# Design review of an antibody Fv against a Micrococcales TfoX N-terminal domain-containing protein

Target, the TfoX N-terminal domain-containing protein: MTEPDPAELFEDVVEALTAQGARSGRMMGRPMLSIGGRMLACLDDGVLGVRLGAGSAEHTAALALPDSALFSPGRSRRQFRDWVALAPTAGEHWVPYAEAALRRLTA

Starting Fv: VH: QVQLLESGAVLARPGTSVKISCKASGFDFYDYQMHWVKQRPGQGLEWIGGNALEFGMTMYDPKFQGRVTITADTSTSTVFMELSSLRSEDTAVYYCARAYHSFPLYWGQGTLVTVSS VL: DIQMTQSPSSLSASVGDRVTITCKASQDIKNLLSWYQQKPEKAPKSLIYYGDELYDGVPSRFSGSGSGTDYTLTISSLQPEDFATYYCLQAQSAPQTFGGGTKVEIK

In silico complex, binder last:
């Protein structure tokens, strides 16, 4: 039985999204994906933050997944309502939701 | 039109603090990273630190750790860099920049800080 | 920290010359490399990102190439307005680090 490795899961996200025009980069030292210069996903401490937009169907659905939460790296957070943190245990959802974030920024 | 407008030049004494502002307009403040870059007279560019406001992340070059604080005021779309315990080698121009992907792209005009005894 | 060794530190050239500036990173920076032009008393101007992509409005005589640790900025036919200092910047690792600069002077 193979335990989900967040780094390997993120590499799958990178591969899928860069095929669609997203770019790999860094956000204050964390692996990140961006499109048109704007941030859309980030790997932080083993979870995937995805920019789904508060009020969207994808945002609501992603928050309903097990172990998901609003993306909040660190304790004193101010504004993260648009971003959802996906756990590695929901690894099969990482690519689909990252693609939803990409579509939202390219629409 | 993307614009970054920095606060005016500062003349400061050693041991005091300075807080420089960088007011952003023409873009969604939460989409992009912000950077701060130092340039001493006649010298090269030196990255100080930056922030990703959406996540509340900040990062500083260790050479400045403990003396530099980057904050933001979202209601005014303004980023601040505060430098404490000023020394003569802090005399420099300080630039803010907005990122494109991970790279500084749009630059403020620079703020000259002069530290004199 | 990733060290960026930029060479040469200065060069003299004539209008119309082909100019080549190199940056060498102490480790693989995965094309997370940008180039900047700076004139005295002015803010830097952004030229190239991701090693070889020109920002809008940058003249096509500027080009970037390289991968891994070795990157090159080329000016195919030097113009009077190109006399300036050039810097590379790596964005693969925090802290980001600039090369030492290359001053391009008129001969």
């Amino acid at each position: 039985m193979t335990e989900p490795d967040p780094a390997e899961l993120f590499e799958d996200v990178v591969e899928a999204l860069t095929a669609q025009g997203a770019r790999s980069g860094r956000m204050m030292g964390r692996p990140m994906l961006s499109i048109g210069g704007r941030m859309l996903a980030c790997l932080d401490d083993g979870v995937l933050g995805v920019r789904l937009g508060a009020g969207s169907a994808e945002h609501t659905a992603a928050l309903a997944l097990p172990d998901s939460a609003l993306f909040s790296p660190g304790r004193s957070r101010r504004q993260f309502r648009d971003w959802v943190a996906l756990a590695p245990t929901a690894g099969e959802h990482w690519v689909p939701y990252a693609e939803a974030a990409l579509r939202r920024l390219t629409a | 039109q993307v614009q970054l407008l920095e606060s005016g030049a500062v003349l400061a004494r050693p041991g005091t603090s300075v807080k420089i502002s960088c007011k952003a307009s023409g873009f969604d403040f939460y989409d992009y990273q912000m950077h701060w870059v130092k340039q001493r007279p006649g010298q090269g560019l030196e990255w100080i630190g930056g922030n990703a406001l959406e996540f509340g992340m900040t990062m500083y070059d260790p050479k400045f750790q403990g003396r530099v604080t980057i904050t933001a005021d979202t209601s005014t779309s303004t980023v601040f860099m505060e430098l404490s315990s000023l020394r003569s080698e802090d005399t420099a121009v300080y630039y803010c920049a907005r990122a494109y992907h991970s790279f500084p792209l749009y630059w403020g005009q620079g703020t000259l800080v002069t530290v004199s005894s | 920290d990733i060290q960026m060794t930029q060479s040469p530190s200065s060069l003299s050239a004539s209008v119309g010359d082909r100019v080549t500036i190199t940056c060498k990173a102490s480790q693989d920076i995965k094309n997370l490399l940008s180039w900047y032009q700076q004139k005295p008393e002015k803010a830097p101007k952004s030229l190239i990102y991701y090693g070889d992509e020109l920002y809008d409005g940058v003249p096509s005589r500027f080009s970037g190439s390289g991968s891994g640790t070795d990157y090159t900025l080329t000016i195919s036919s030097l113009q009077p307005e190109d006399f300036a200092t050039y810097y590379c910047l790596q964005a693969q690792s925090a802290p980001q680090t600039f090369g030492g600069g290359t001053k391009v002077e008129i001969k």

Binder residues carry H: for the heavy chain or L: for the light chain, and target residues have no prefix. Numbering is sequential along each chain and follows no antibody scheme.

The site lay across several strands and their connecting loops. It offered a hydrophobic patch (Met27, Met28, Met39, Phe71, Trp83), accessible backbone around Gly25 and Gly37, and the basic side chains of Arg23, Arg26, Arg30, Arg38 and Arg51. All structures and binding effects here were computed, and only experiments could confirm them.

## Candidate 1

H:p.Asp31Glu/H:p.Gly56Asp/H:p.Ala99Asp was predicted to bind about as well as the starting design, which remained the running best. H:Asp31 had made a salt bridge with Arg51 and a backbone hydrogen bond with Met39, whereas H:Glu31 bridged to Arg38 and rested against Arg51. H:Asp56 added a salt bridge with Arg78, H:Asp99 found no lasting partner, and H:His101 lost its backbone-to-backbone bond with Gly37. Gains and losses may have cancelled.

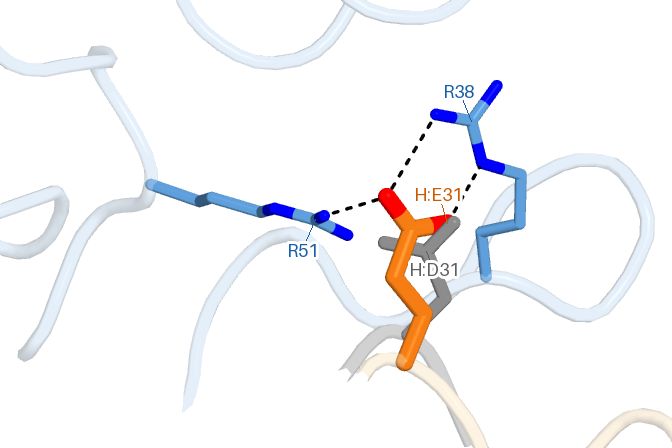
H:p.Asp31Glu beside Arg38 and Arg51, with the old side chain gray, the new one orange and target residues blue. Each close-up shows one of several predicted models, with close polar atoms joined by dashes; only those that persist from model to model count as bonds in the text.

## Candidate 2

Compared with the running best, H:p.Gly50Lys/H:p.Gly56Phe/L:p.Leu32Pro produced far looser predicted binding. H:Gly50 had grazed Met28, H:Gly56 had lacked a stable contact, and L:Leu32 had covered Gly25. The variant could not be placed reliably, so crowding at the former glycines or loop distortion by proline remained conjecture.

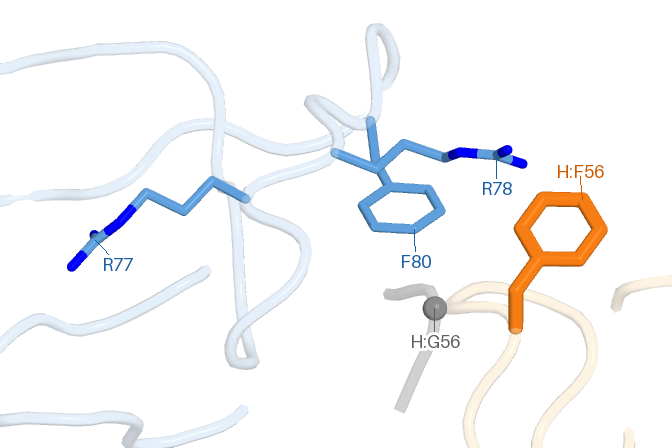
H:p.Gly56Phe with Arg77, Arg78 and Phe80.

## Candidate 3

For H:p.Tyr30Thr/H:p.Tyr32Phe/L:p.Gln92Trp, the computed verdict was neutral, and nothing was kept. H:Thr30 stayed peripheral, and H:Phe32 lay against Gly37 and Arg38 without needing the tyrosine hydroxyl. L:Trp92 preserved the backbone hydrogen bond to Arg26 and, along with L:Leu32, added packing against that arginine, to no net benefit.

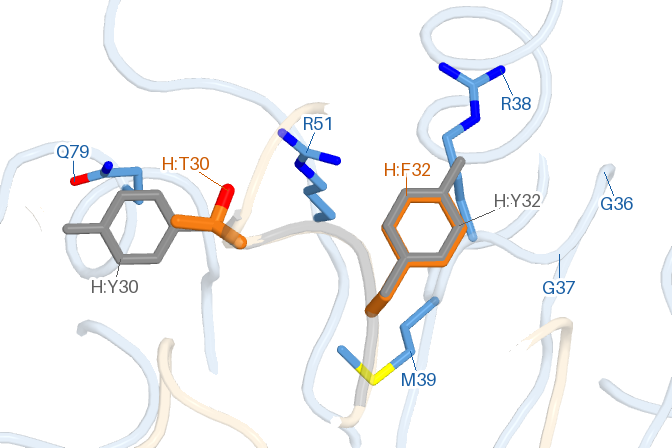
H:p.Tyr30Thr/H:p.Tyr32Phe with Gly37, Arg38, Met39 and Arg51.

## Candidate 4

Modelling suggested that H:p.Phe55Leu/H:p.Gly56Asn/H:p.Ser102His left affinity far lower than before. H:Phe55 had nestled among Met27, Phe71 and Trp83, while H:Ser102 had hydrogen-bonded to the Arg26 backbone. No dependable complex emerged. Leucine may have underfilled the aromatic patch, or histidine may have been too large for the serine's place.

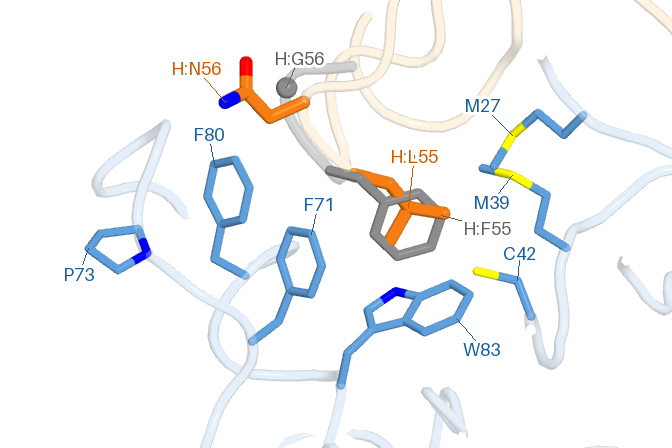
H:p.Phe55Leu/H:p.Gly56Asn with Met27, Phe71, Phe80 and Trp83.

## Candidate 5

H:p.Asp31Glu/H:p.Glu54Met/H:p.Tyr100Phe was predicted to bind tighter than the running best and replaced it. The longer H:Glu31 formed salt bridges with both Arg38 and Arg51, though the backbone bond to Met39 went. H:Glu54 had held a negative charge near Asp82, whereas neutral H:Met54 kept the Trp83 contact and added Met39 and Arg51. H:Phe100 covered Gly36 and Gly37 as tyrosine had.

Since H:Glu31 had also appeared in the neutral first candidate, exchanging charge repulsion for hydrophobic packing at H:54 was a plausible contributor, although no variant isolated it.

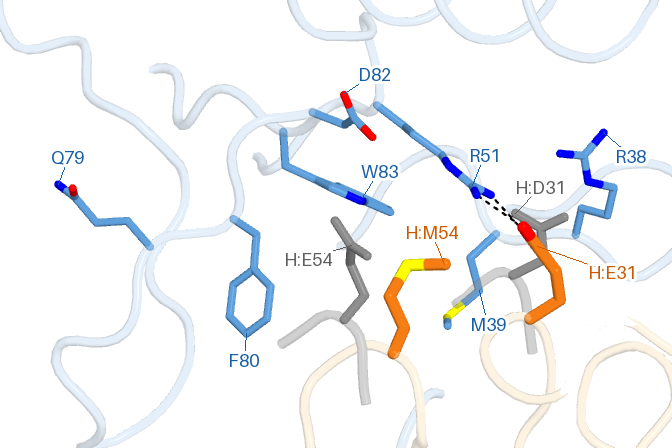
H:p.Asp31Glu/H:p.Glu54Met with Arg38, Met39, Arg51, Asp82 and Trp83.

## Candidate 6

Against the new running best, H:p.Asn51Trp/H:p.Met54Tyr produced looser modelled binding. H:Trp51 only brushed Met28, like the asparagine. H:Tyr54 kept methionine's partners, reached Phe80 and hydrogen-bonded to Trp83, but H:Phe100 lost Gly36 and H:His101 lost Ile35. Added bulk in one loop may have unseated another.

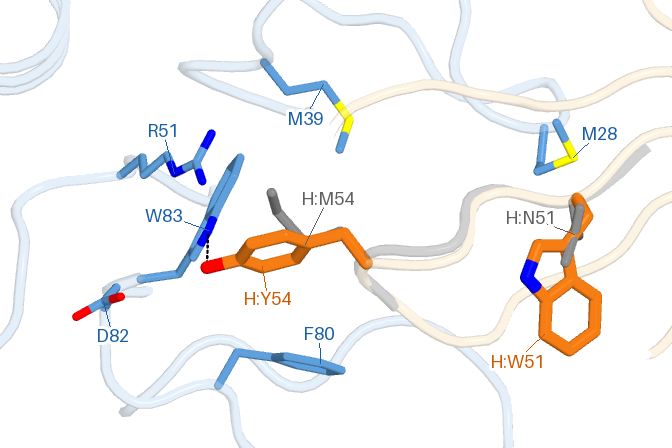
H:p.Asn51Trp/H:p.Met54Tyr with Met28, Met39, Phe80 and Trp83.

## Candidate 7

The computed verdict on H:p.Phe100Leu/H:p.Ser102Phe/L:p.Leu32Ile was a loss. H:Phe102 traded serine's hydrogen bond for broad packing from Arg23 to Arg26 and against Met32 and Ser34. H:Leu100 and L:Ile32 merely skimmed the glycines their predecessors had covered, and the hydrogen bonds from H:Gln33 to Arg26 and from H:His101 to Ser34 disappeared. The new ring may have propped the surfaces apart.

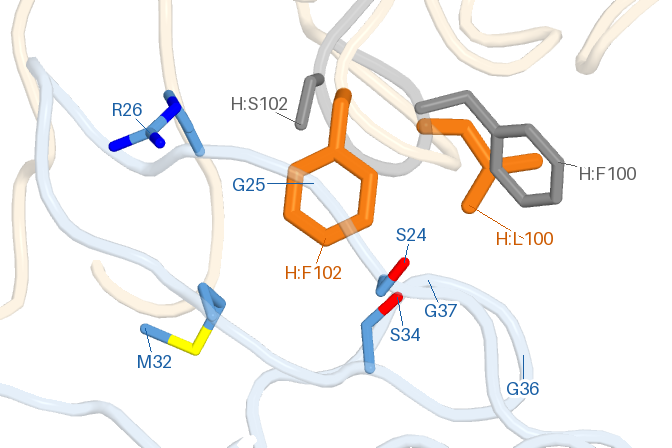
H:p.Phe100Leu/H:p.Ser102Phe with Arg26, Met32, Ser34, Gly36 and Gly37.

## Candidate 8

The model suggested that H:p.Ala52Ser/H:p.Phe100Tyr/L:p.Glu53Asp left affinity much lower, and it gave no trustworthy placement. H:Ala52 had packed against Met27, and L:Glu53 had paired with Arg23. Tyrosine at H:100 had been accommodated at the start, so suspicion fell more on a hydroxyl beside the methionine or on the acid's shorter reach.

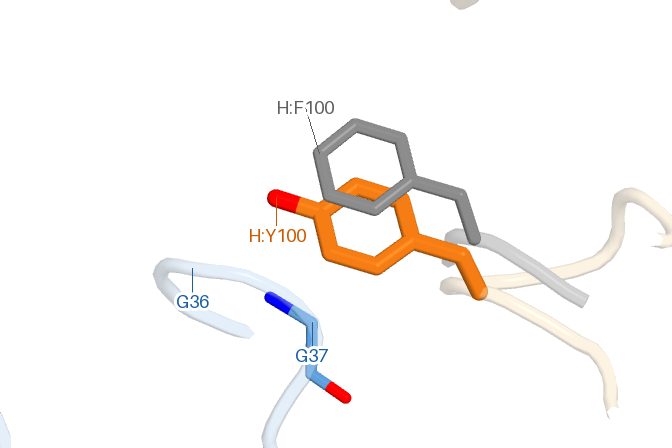
H:p.Phe100Tyr with Gly36 and Gly37.

## Candidate 9

H:p.Glu31Arg/L:p.Leu32Val/L:p.Tyr50Lys was predicted to bind far more weakly than the running best. H:Glu31 had paired with Arg38 and Arg51, L:Leu32 had covered Gly25, and L:Tyr50 had lain against Arg23 while bonding to the Ser24 backbone. The new geometry was uncertain, but positive charges facing arginines were a likely liability.

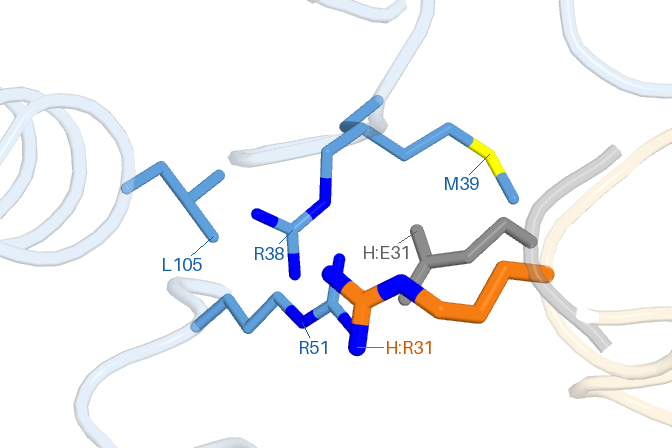
H:p.Glu31Arg, laid onto the earlier design's pose, with Arg38, Met39 and Arg51.

## Candidate 10

Compared with the running best, L:p.Ala91Val/L:p.Gln92Tyr produced tighter predicted binding, and both substitutions were carried forward. L:Val91, like alanine, hardly reached Arg26. L:Tyr92 retained the backbone bond to Arg26 and added packing and a side-chain hydrogen bond, while H:His101 gained Gly36. Aromatic rings suit arginine's flat guanidinium group, but tryptophan here had been part of a neutral candidate, so a ring alone did not explain the gain.

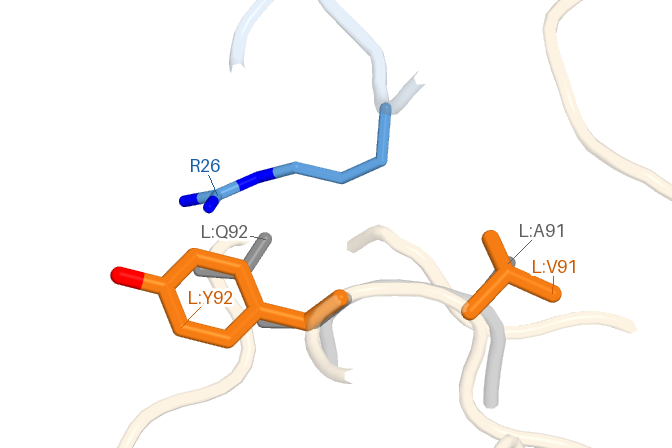
L:p.Ala91Val/L:p.Gln92Tyr with Arg26.

## Candidate 11

For H:p.Tyr32Phe/L:p.Leu32Phe, the computed verdict was a large loss. The original residues had rested on Gly37 and Gly25, respectively, and their replacements could not be located with confidence. H:Phe32 had been tolerated in candidate 3, which pointed tentatively to L:Phe32 as too bulky beside the target backbone.

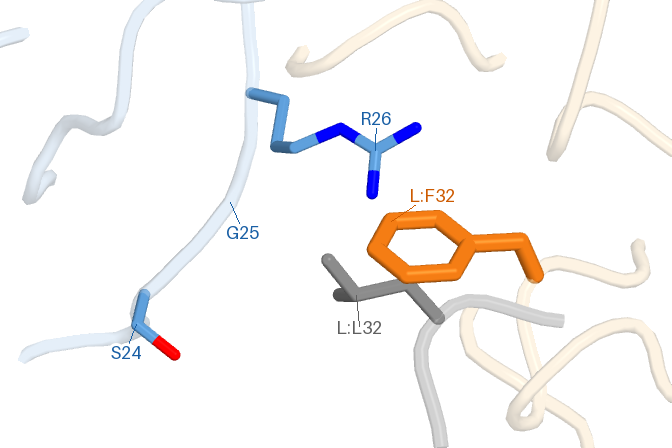
L:p.Leu32Phe with Ser24, Gly25 and Arg26.

## Candidate 12

Modelling suggested that H:p.Tyr32Trp/H:p.Ala52Tyr/L:p.Leu32Tyr left affinity far below that of the running best. Each substitution enlarged a residue already touching the target, at Gly37, Met27 and Gly25, respectively. Overcrowding was a reasonable inference, though there was no reliable structure to check it against.

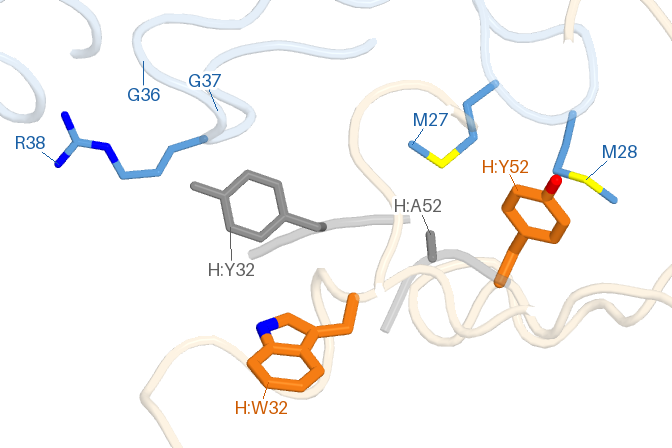
H:p.Tyr32Trp/H:p.Ala52Tyr with Met27, Met28, Gly37 and Arg38.

## Candidate 13

H:p.Glu31Ala/H:p.Tyr32Met/H:p.Met57Tyr was predicted to bind much more weakly than the running best. H:Ala31 forfeited the salt bridges to Arg38 and Arg51, and H:Met32 let go of Gly37. H:Tyr57 kept methionine's contacts and hydrogen-bonded to Asp44, but H:Gln33 lost its bonds to the Arg26 and Met28 backbone. The missing polar anchors probably outweighed the addition.

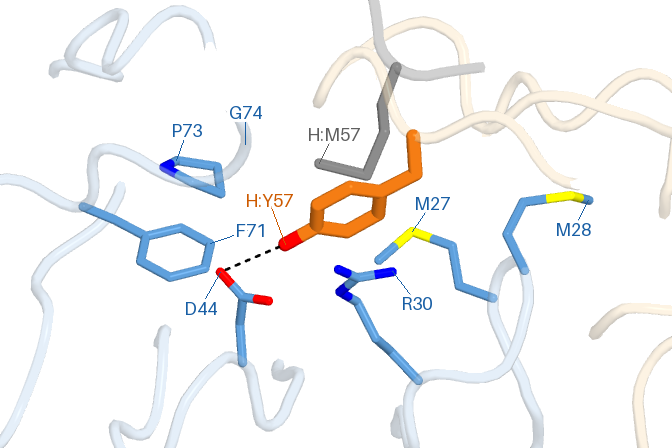
H:p.Met57Tyr with Met27, Met28, Arg30, Asp44 and Pro73.

## Candidate 14

Relative to the running best, H:p.Met57Glu/H:p.Met59His produced far looser modelled binding. H:Met57 had spread over Met27, Met28, Arg30 and Pro73, whereas glutamate made only a salt bridge with Arg30. H:His59 still met Met28. The binder shifted, gaining some packing elsewhere but breaking the links from H:Glu31 to Arg38 and from H:Gln33 to Arg26. A charge pair seemed a poor exchange for broad hydrophobic cover.

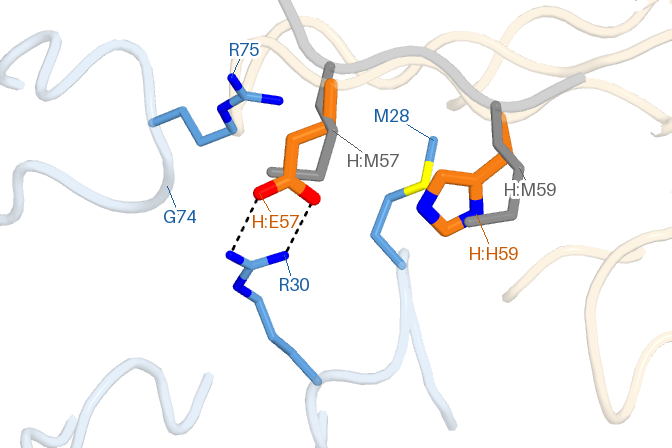
H:p.Met57Glu/H:p.Met59His near Met28 and Arg30, with the old binder laid onto the new pose.

## Candidate 15

The computed verdict on H:p.Gly50Ser/H:p.Ser102Asn was a heavy loss. H:Gly50 had sat at the edge of Met28, and H:Ser102 had bonded to the Arg26 backbone. The variant's binding mode was unresolved, but one or both positions may have lacked room for even modest growth.

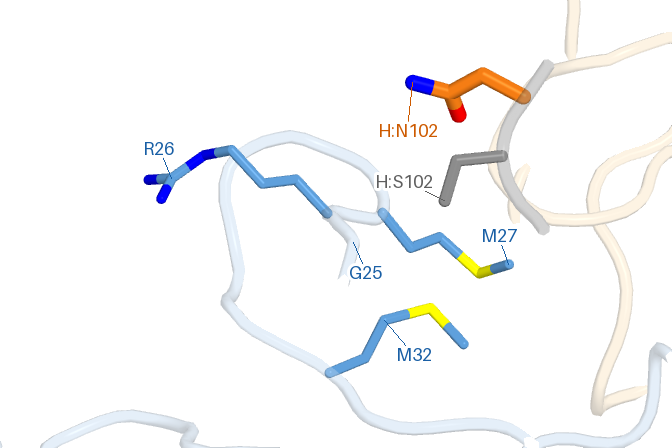
H:p.Ser102Asn with Gly25, Arg26, Met27 and Met32.

## Candidate 16

The model suggested that H:p.Gly50Ser/H:p.Met59Asn/H:p.Ser102Arg left affinity far lower than before. No credible arrangement was found. Asparagine may have given up the packing of H:Met59 against Met28, while arginine brought bulk and positive charge to the spot where serine had met Arg26.

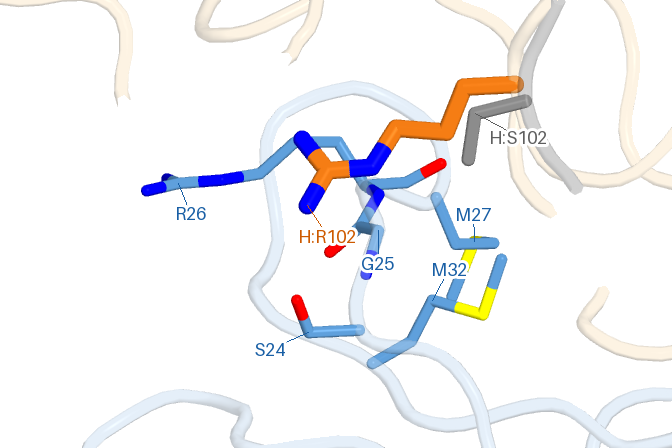
H:p.Ser102Arg, laid onto the earlier design's pose, with Ser24, Gly25, Arg26 and Met32.

## Candidate 17

H:p.Tyr32Thr/L:p.Tyr92Phe/L:p.Ser93Gly was predicted to bind tighter than the running best and was kept. H:Thr32 gave up the Gly37 contact. L:Phe92 lost the side-chain hydrogen bond to Arg26 but retained the packing and backbone bond, and L:Gly93, like serine, had no stable partner. H:Ser102 gained packing against Arg26. These contacts did not readily explain the improvement.

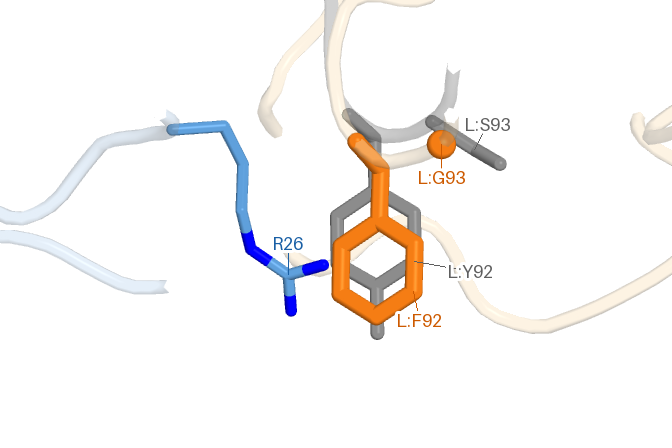
L:p.Tyr92Phe/L:p.Ser93Gly with Arg26.

## The resulting design and the target's preferences

Candidate 17 was the best overall, with far better predicted binding than the start. It carried H:p.Asp31Glu/H:p.Tyr32Thr/H:p.Glu54Met/H:p.Tyr100Phe and L:p.Ala91Val/L:p.Gln92Phe/L:p.Ser93Gly.

Final Fv: VH: QVQLLESGAVLARPGTSVKISCKASGFDFYETQMHWVKQRPGQGLEWIGGNALMFGMTMYDPKFQGRVTITADTSTSTVFMELSSLRSEDTAVYYCARAFHSFPLYWGQGTLVTVSS VL: DIQMTQSPSSLSASVGDRVTITCKASQDIKNLLSWYQQKPEKAPKSLIYYGDELYDGVPSRFSGSGSGTDYTLTISSLQPEDFATYYCLQVFGAPQTFGGGTKVEIK

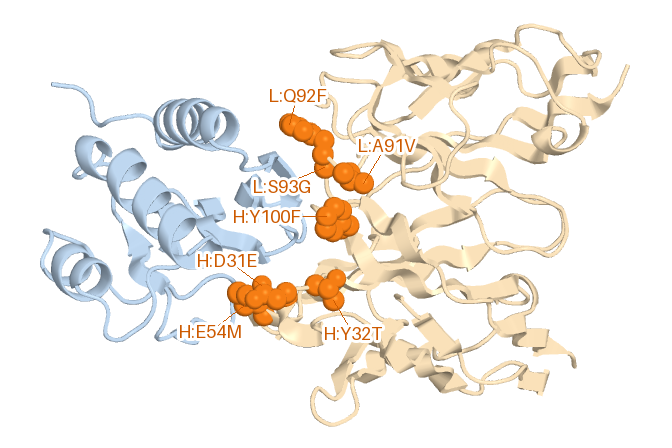
The whole final complex, with the target pale blue, the binder pale orange and side chains that differ from the start as orange spheres.

Because substitutions always came in groups, preferences at single positions remained inferences. The predictions favored hydrophobic side chains over the methionine and aromatic patch: H:Ala52, H:Met54, H:Phe55, H:Met57 and H:Met59. Around it, they favored acids that reached arginines, with H:Glu31 facing Arg38 and Arg51 and L:Glu53 facing Arg23. Aromatic rings suited L:50 against Arg23, L:92 against Arg26 and H:100 over Gly36 and Gly37, while the ring at H:32 was dispensable. H:Gln33, H:His101 and H:Ser102 supplied hydrogen bonds to the target backbone.

Every candidate that enlarged H:Gly50, H:Ala52 or H:Ser102, or replaced L:Leu32, fared worse. The predictions thus favored leaving those residues alone, and avoiding positive charge opposite the arginines, acids over the hydrophobic patch, and bulk that added contacts at the expense of existing hydrogen bonds.